# Tuning an antibody against a Burkholderiaceae carrier domain

The surface this antibody covered in the models was a patchwork: two helical stretches, the exposed loop between them, and hydrophobic side chains interspersed with charged ones. It belonged to a carrier domain-containing protein from Burkholderiaceae, of which the sequence below may be a single domain. All structures and binding outcomes here came from computation, not experiment.

Target: MTQHETLHADVAALVESVVLRLVRDDELLLETGLVDSVLAVEIVMGVEMQFGVRIPPTEIAEHLASVDALCAFIAANR

Starting antibody Fv: VH: QVQLVQSGAELKKPGSSVKVSCKASGYDFTYYVMNWVKQAPGQGLEWIGRIMPGRGTTHYNQDFKDKATLTVDKSTNTAYMELSSLRSEDTAVYYCARLEPHGKIDWGQGTLVTVSS VL: DIQMTQSPSTLSASVGDRVTITCKASENIFIVLSWYQQKPGKAPKLLIYGASTLQTGVPSRFSGSGSGTDFTLTISSLQPDDFATYYCGQSLAYGMTFGQGTKVEVK

Here is the predicted structure of the unmutated complex.
Amino acid sequence: MTQHETLHADVAALVESVVLRLVRDDELLLETGLVDSVLAVEIVMGVEMQFGVRIPPTEIAEHLASVDALCAFIAANR
Amino acid sequence: QVQLVQSGAELKKPGSSVKVSCKASGYDFTYYVMNWVKQAPGQGLEWIGRIMPGRGTTHYNQDFKDKATLTVDKSTNTAYMELSSLRSEDTAVYYCARLEPHGKIDWGQGTLVTVSS
Amino acid sequence: DIQMTQSPSTLSASVGDRVTITCKASENIFIVLSWYQQKPGKAPKLLIYGASTLQTGVPSRFSGSGSGTDFTLTISSLQPDDFATYYCGQSLAYGMTFGQGTKVEVK
Repeated sequence: MTQHETLHADVAALVESVVLRLVRDDELLLETGLVDSVLAVEIVMGVEMQFGVRIPPTEIAEHLASVDALCAFIAANR
Repeated sequence: QVQLVQSGAELKKPGSSVKVSCKASGYDFTYYVMNWVKQAPGQGLEWIGRIMPGRGTTHYNQDFKDKATLTVDKSTNTAYMELSSLRSEDTAVYYCARLEPHGKIDWGQGTLVTVSS
Repeated sequence: DIQMTQSPSTLSASVGDRVTITCKASENIFIVLSWYQQKPGKAPKLLIYGASTLQTGVPSRFSGSGSGTDFTLTISSLQPDDFATYYCGQSLAYGMTFGQGTKVEVK
């Protein structure tokens, strides 16, 4: 697996561990209500713990829009 | 309607193994985690582990990682838990459970596994 | 692991009593807490999830409250059907843990 594929798999697994179901990489997490404010906090905390990356509170909606968006943010800020 | 139907009771000798099944219906089996829970006679609930059927990924309670093996058969919408090297303390009712965020859960009916010589 | 501590372990009550059971988490679990009822020989039955959301078909005399680490199950007027063992459980990411149970029995 490439480094990008490994990161993407790890990010997907983090999100899925919070929402407790399989999530497509492009599935809209916030807009659909799959991720509410409590689950969003769980994901943000998980990202910091697992990847050492802090999501600015004012940018949560942008970066938690999908697994793809979250992965792009983490890749750019590790 | 979510339904989780487990296999029947098992009477086993020490040192053998057992494979408990949990057939799911009423939802997309591959999309939701399946948990397994132990309840020994007269005791509370103890989480064994979970499996994500769509990815096949597992996460185990450390106390069970050398005891339990979780698998799925996606073609039959069935989750399995295998317990190895059975001992008397493995005597319990074992539940499968479908868990959703915030703790919404559907329980199987339970499977009694009795280990006696 | 997140530890769940219920109290009391046993509670004697009469029909019509207000019953309160508490559950404490060792860490912040937000509202990711469920309450279950279990009778001998039966699977646990979900009463409340998300700390305060009543499961469909559960009588309105059951209610849940709390967030963070301190949670409460209340039965406003105990009925004969409510004599059972009650469990709290957390299901925040990475696994489930359960309280030890509270047996509600006839006074």

Residues are numbered sequentially along each chain, not by an antibody numbering scheme. At the start, the heavy chain covered target V19 to L22 and reached target E16, D36, V38 and L39. The light chain lay against target V38, V41 and E42. Each candidate was built on the best design so far, the incumbent, and compared with it.

## 1. Heavy-chain R55Y

The binder with heavy-chain R55Y was predicted to bind far less avidly than the incumbent. The arginine, in CDR-H2, had formed a salt bridge with target E16 and rested against target L22. With tyrosine there, the complex could not be modelled with confidence. Tyrosine offers hydrophobic surface but no positive charge, so losing the ion pair was a likely cause. The starting design stayed.

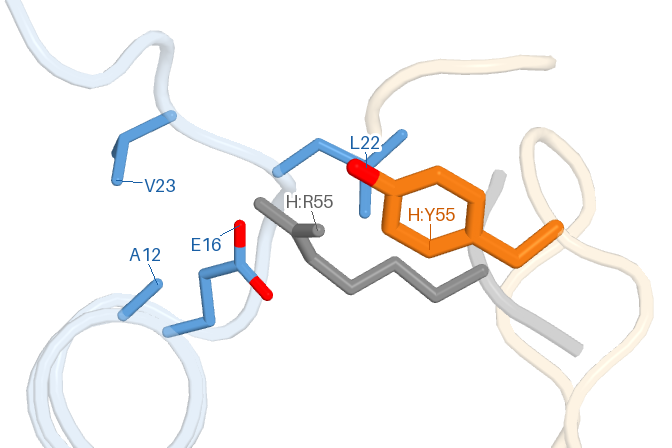
Heavy-chain R55Y near target E16, L22 and V23, with the old side chain gray, the new one orange and target residues blue. Each close-up shows one of several predicted models, with close polar atoms joined by dashes; the text goes by what most predictions agree on, which may be fewer bonds.

## 2. Heavy-chain R50F, L99Y and P101Y

For the candidate with heavy-chain R50F, L99Y and P101Y, the modelled interface bound far worse. Heavy-chain R50 had only grazed target S17 and L20. In CDR-H3, L99 had touched target L20, while P101 nestled against target V19, L20 and L39.

No reliable pose emerged, and the swaps were dropped. Three new aromatic rings may have crowded the space around target L20, though none could be blamed individually.

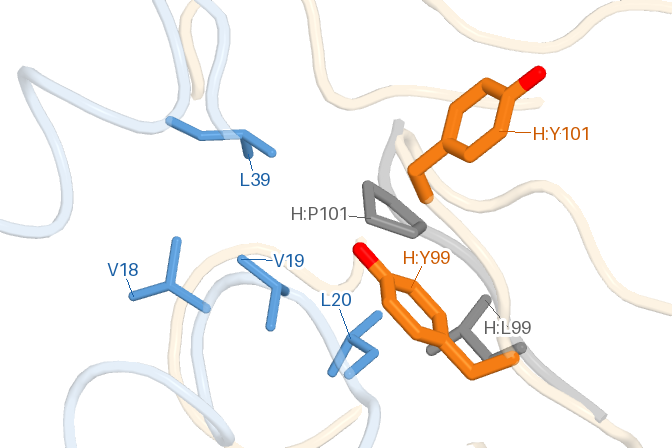
Heavy-chain P101Y and L99Y laid onto the earlier design's pose, beside target V19, L20 and L39.

## 3. Heavy-chain V33A and P101G, light-chain F30L

Against the incumbent, the candidate combining heavy-chain V33A and P101G with light-chain F30L was expected to bind far more weakly. Heavy-chain V33 had met target L20 through both packing and a backbone hydrogen bond, and light-chain F30 had covered target V38 and V41.

This candidate also lacked a dependable pose and was discarded. All three swaps trimmed hydrophobic side chains, and replacing proline with glycine may also have made CDR-H3 floppier.

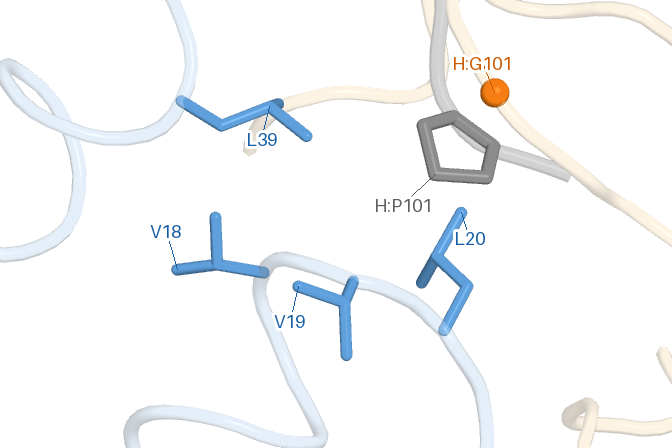
Heavy-chain P101G laid onto the earlier design's pose, beside target V19, L20 and L39.

## 4. Heavy-chain Y31V and Y32W, light-chain Q55H

The candidate with heavy-chain Y31V and Y32W and light-chain Q55H showed better predicted binding. In CDR-H1, V31 kept the tyrosine's backbone hydrogen bond with target L22, but its packing shifted from that leucine to target R21. Heavy-chain Y32 had leaned on target R21, whereas the broader tryptophan reached target L20 as well. Light-chain position 55 made no lasting contact before or after.

Fuller coverage of the target loop plausibly helped, although no swap was tested alone. All three entered the new incumbent.

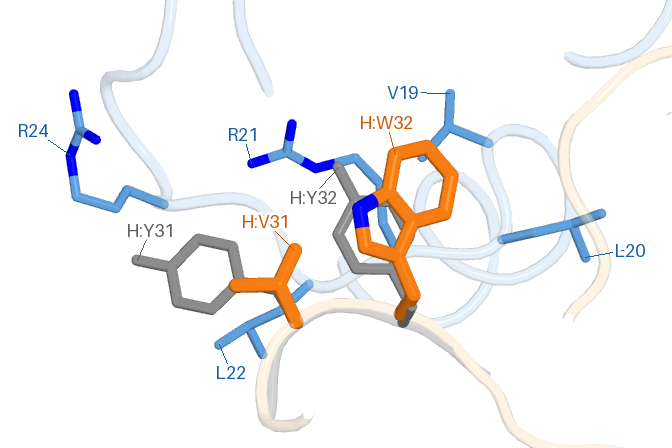
Heavy-chain Y31V and Y32W beside target L20, R21 and L22.

## 5. Heavy-chain W32M, R55H and L99K

Heavy-chain W32M, R55H and L99K together sent predicted affinity sharply down. They removed the ring lying on target L20 and R21, shortened the arginine that paired with target E16 and now also hydrogen-bonded to the target V23 backbone, and put a charge where leucine had met target L20.

The modelled placement was too uncertain to show new contacts. Any of the three could have done the damage, and none was kept.

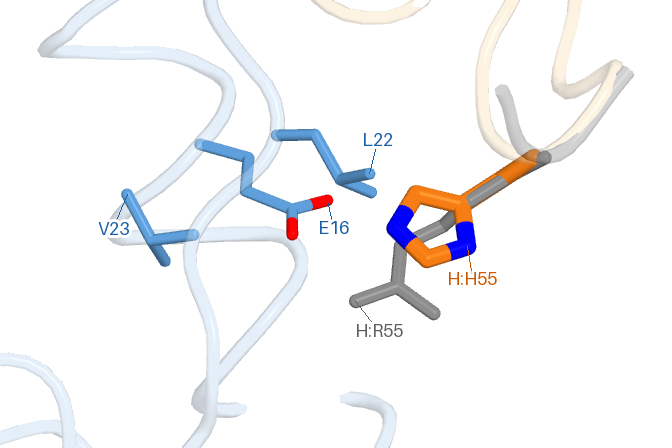
Heavy-chain R55H laid onto the earlier design's pose, near target E16, L22 and V23.

## 6. Light-chain I31T

With light-chain I31T in place, the binder's hold on the target was predicted to tighten. The CDR-L1 isoleucine had rested on target V38, while the smaller, more polar threonine made no consistent contact. The contacts did not explain the gain, but they suggested that this bit of packing was dispensable. The candidate became the incumbent.

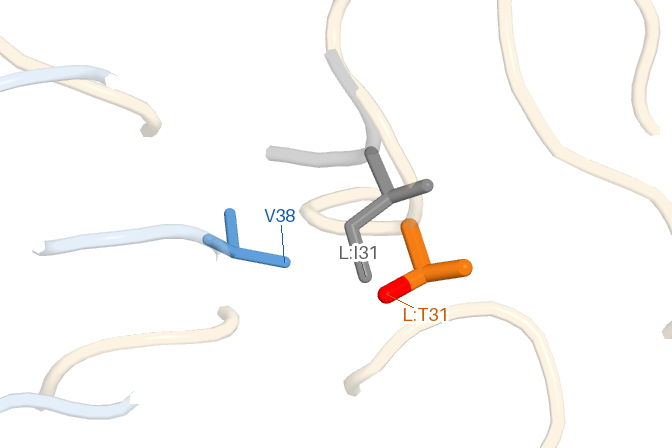
Light-chain I31T beside target V38.

## 7. Heavy-chain V33K

The binder with heavy-chain V33K was expected to bind much less avidly than the incumbent. Valine had sat against target L20 and shared a backbone hydrogen bond with it, but lysine left no trustworthy pose. A charged group pressed toward a leucine would have to shed water with little in return, a plausible reason for the loss. Valine stayed.

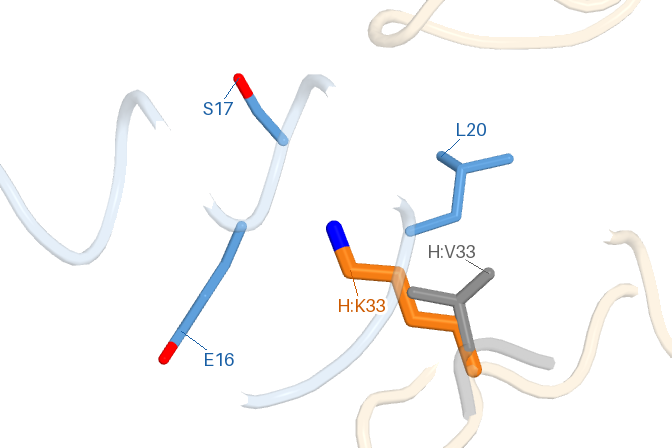
Heavy-chain V33K near target E16, S17 and L20.

## 8. Heavy-chain P101I, light-chain L92F and Y94P

For the candidate with heavy-chain P101I and light-chain L92F and Y94P, computed binding was far worse. The isoleucine still touched target V19 and L39 but lost proline's contact with target L20. Light-chain F92 lay against target E42 as leucine had, and light-chain position 94 remained without a regular partner.

The missing contact may have mattered, as may reshaping two loops by removing one proline and adding another. The incumbent stood.

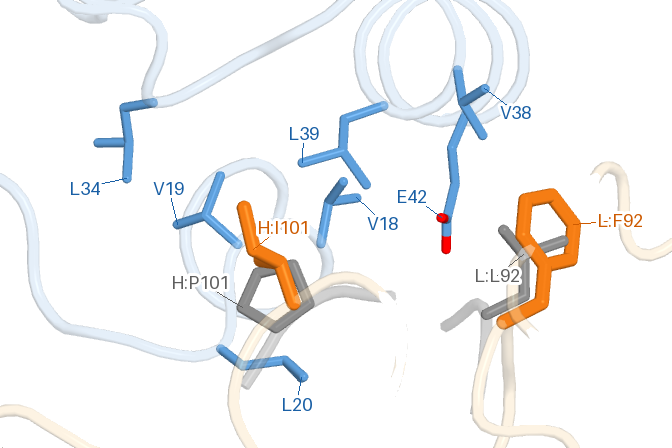
Heavy-chain P101I and light-chain L92F among target V19, L20, V38, L39 and E42.

## 9. Light-chain Y94E

Light-chain Y94E and the incumbent were predicted to bind about equally. Neither tyrosine nor glutamate held a stable contact from this CDR-L3 position. Elsewhere, heavy-chain W32 and H102 picked up packing against target L20 and L39 respectively, and light-chain A93 against target S17. These brought no clear benefit, and the swap was not retained.

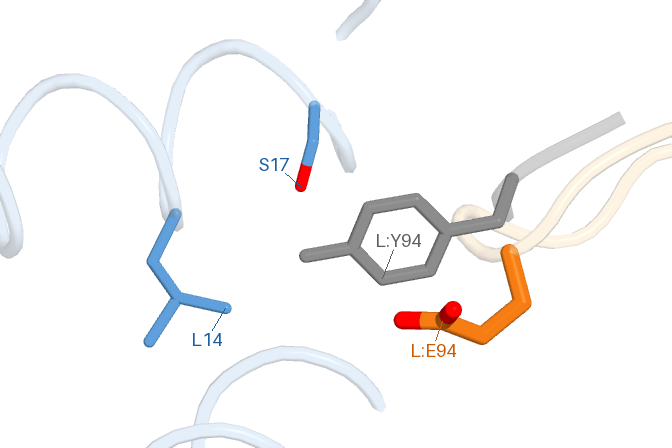
Light-chain Y94E with target L14 and S17.

## 10. Heavy-chain R55M

The heavy-chain R55M candidate showed much poorer predicted binding. Methionine preserved the packing against target L22 but lost both the salt bridge and the packing with target E16. Because methionine resembles arginine's long stem without its charged tip, this result, together with the tyrosine swap, pointed to charge as the important feature. Arginine stayed.

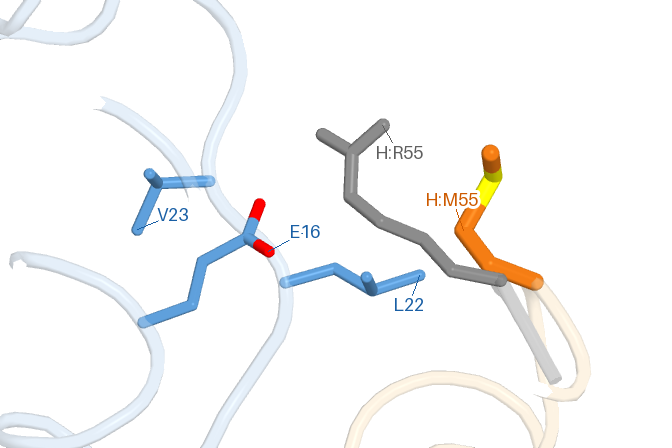
Heavy-chain R55M near target E16, L22 and V23.

## 11. Light-chain A93R

Light-chain A93R moved predicted affinity up. Alanine had only brushed target E42, whereas arginine formed a salt bridge with it. The added reach and positive charge probably put a nearby acidic group to use. This single swap was carried into the new incumbent.

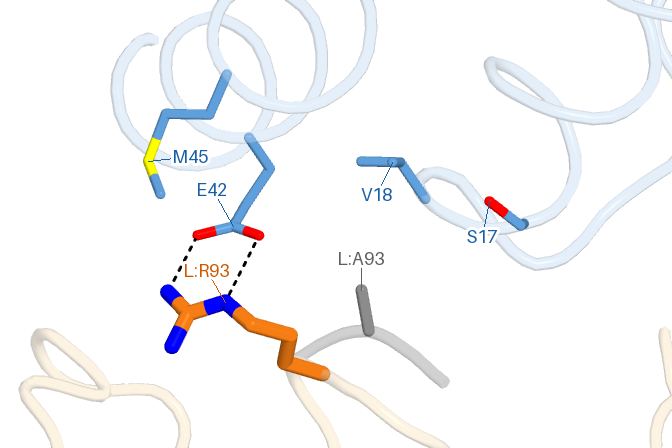
Light-chain A93R near target S17, V18, E42 and M45.

## 12. Heavy-chain M52L, light-chain S91T

Given heavy-chain M52L and light-chain S91T, the modelled hold on the target tightened. Leucine lay against target E16, R21 and L22, just as methionine had, and neither residue at light-chain position 91 engaged the target steadily.

The unchanged contacts left the improvement unexplained, though branched, less flexible side chains might have steadied the fit. Both swaps were carried forward.

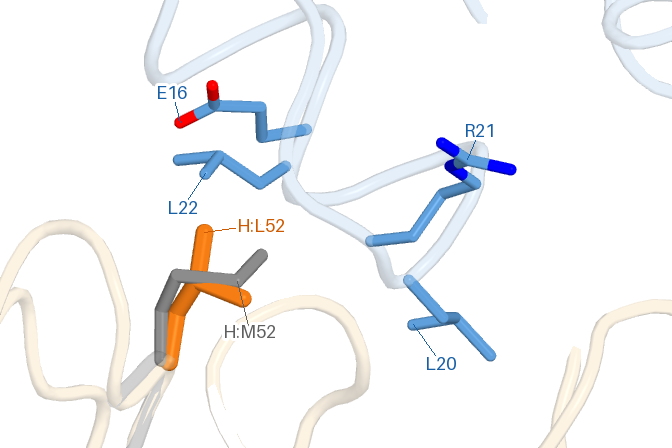
Heavy-chain M52L beside target E16, L20, R21 and L22.

## 13. Heavy-chain L99V and P101V

The binder with heavy-chain L99V and P101V was predicted to bind less avidly than the incumbent. The shorter heavy-chain V99 only skimmed target L20, and heavy-chain V101 kept target V19 and L39 but lost L20. Both swaps thus retreated from the same leucine, suggesting that shape mattered as well as hydrophobicity. Neither was kept.

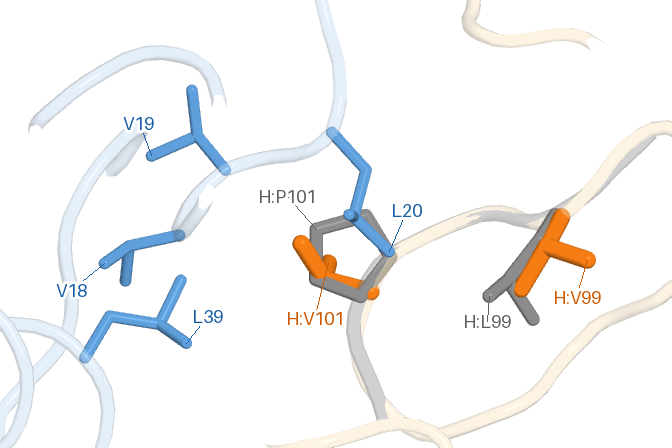
Heavy-chain P101V and L99V beside target V19, L20 and L39.

## 14. Heavy-chain W32R and V33Y

For the candidate with heavy-chain W32R and V33Y, the computed interface bound much as before. Arginine retained tryptophan's packing against target R21 and added a hydrogen bond to the target L20 backbone. Tyrosine still touched target L20 but lost valine's backbone hydrogen bond.

One bond may have offset the other. The tolerated tyrosine also hinted that lysine's problem here had been charge more than size. The incumbent remained.

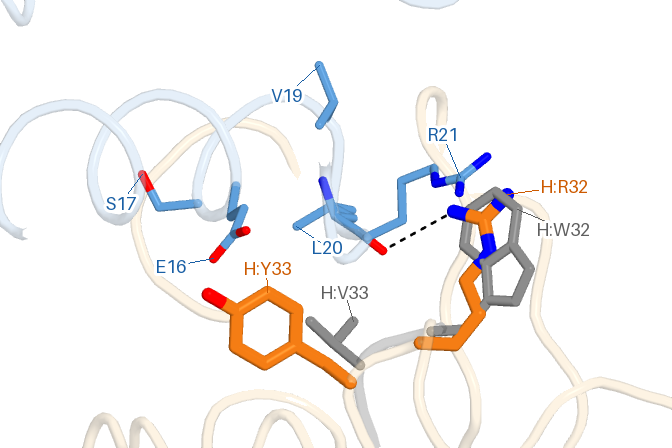
Heavy-chain V33Y and W32R near target E16, V19, L20 and R21.

## 15. Light-chain Y94R

Light-chain Y94R was expected to bind about as well as the incumbent. Tyrosine had made only glancing contact with target M49, and arginine found no lasting partner. With either charge tolerated, this position appeared peripheral. The swap was not adopted.

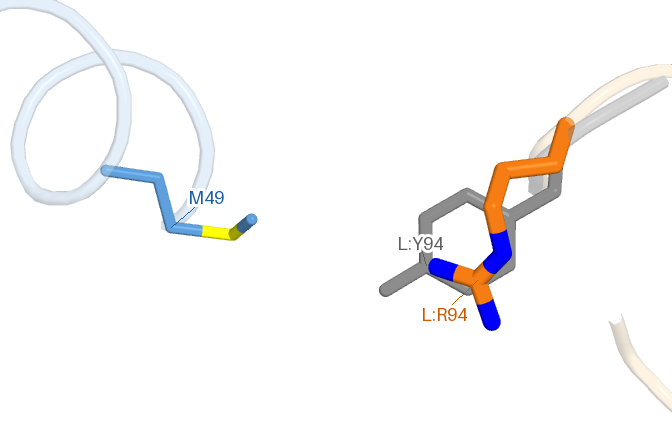
Light-chain Y94R with target M49.

## What the predictions favor

The best design was candidate 12, carrying heavy-chain Y31V, Y32W and M52L and light-chain I31T, Q55H, S91T and A93R. It had a confidently modelled interface and was predicted to bind far better than the start.

Final antibody Fv: VH: QVQLVQSGAELKKPGSSVKVSCKASGYDFTVWVMNWVKQAPGQGLEWIGRILPGRGTTHYNQDFKDKATLTVDKSTNTAYMELSSLRSEDTAVYYCARLEPHGKIDWGQGTLVTVSS VL: DIQMTQSPSTLSASVGDRVTITCKASENIFTVLSWYQQKPGKAPKLLIYGASTLHTGVPSRFSGSGSGTDFTLTISSLQPDDFATYYCGQTLRYGMTFGQGTKVEVK

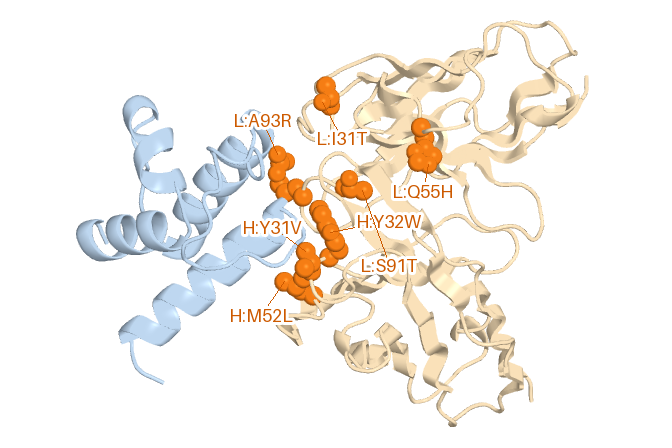
The whole final complex, with the target pale blue, the binder pale orange and side chains that differ from the start as orange spheres.

The predictions favored a close hydrophobic fit around target L20, supplied by heavy-chain V33, L99 and P101. Heavy-chain V31, W32 and L52 covered the neighbouring stretch at target R21 and L22, with backbone hydrogen bonds running from heavy-chain V31 and V33 to the target loop. Heavy-chain H102 hydrogen-bonded to target D36, and light-chain F30 covered target V38 and V41, though neither was tested alone.

They also favored an arginine for each of two target glutamates: heavy-chain R55 for E16, and light-chain R93 for E42, alongside packing from light-chain L92. The changes to avoid were an uncharged residue at heavy-chain 55 and lysine at heavy-chain 33. Replacing heavy-chain L99 or P101 also looked risky, although those swaps always came with others. In these models, the target wanted snug nonpolar packing on its loop and positive charge where an acidic partner was within reach.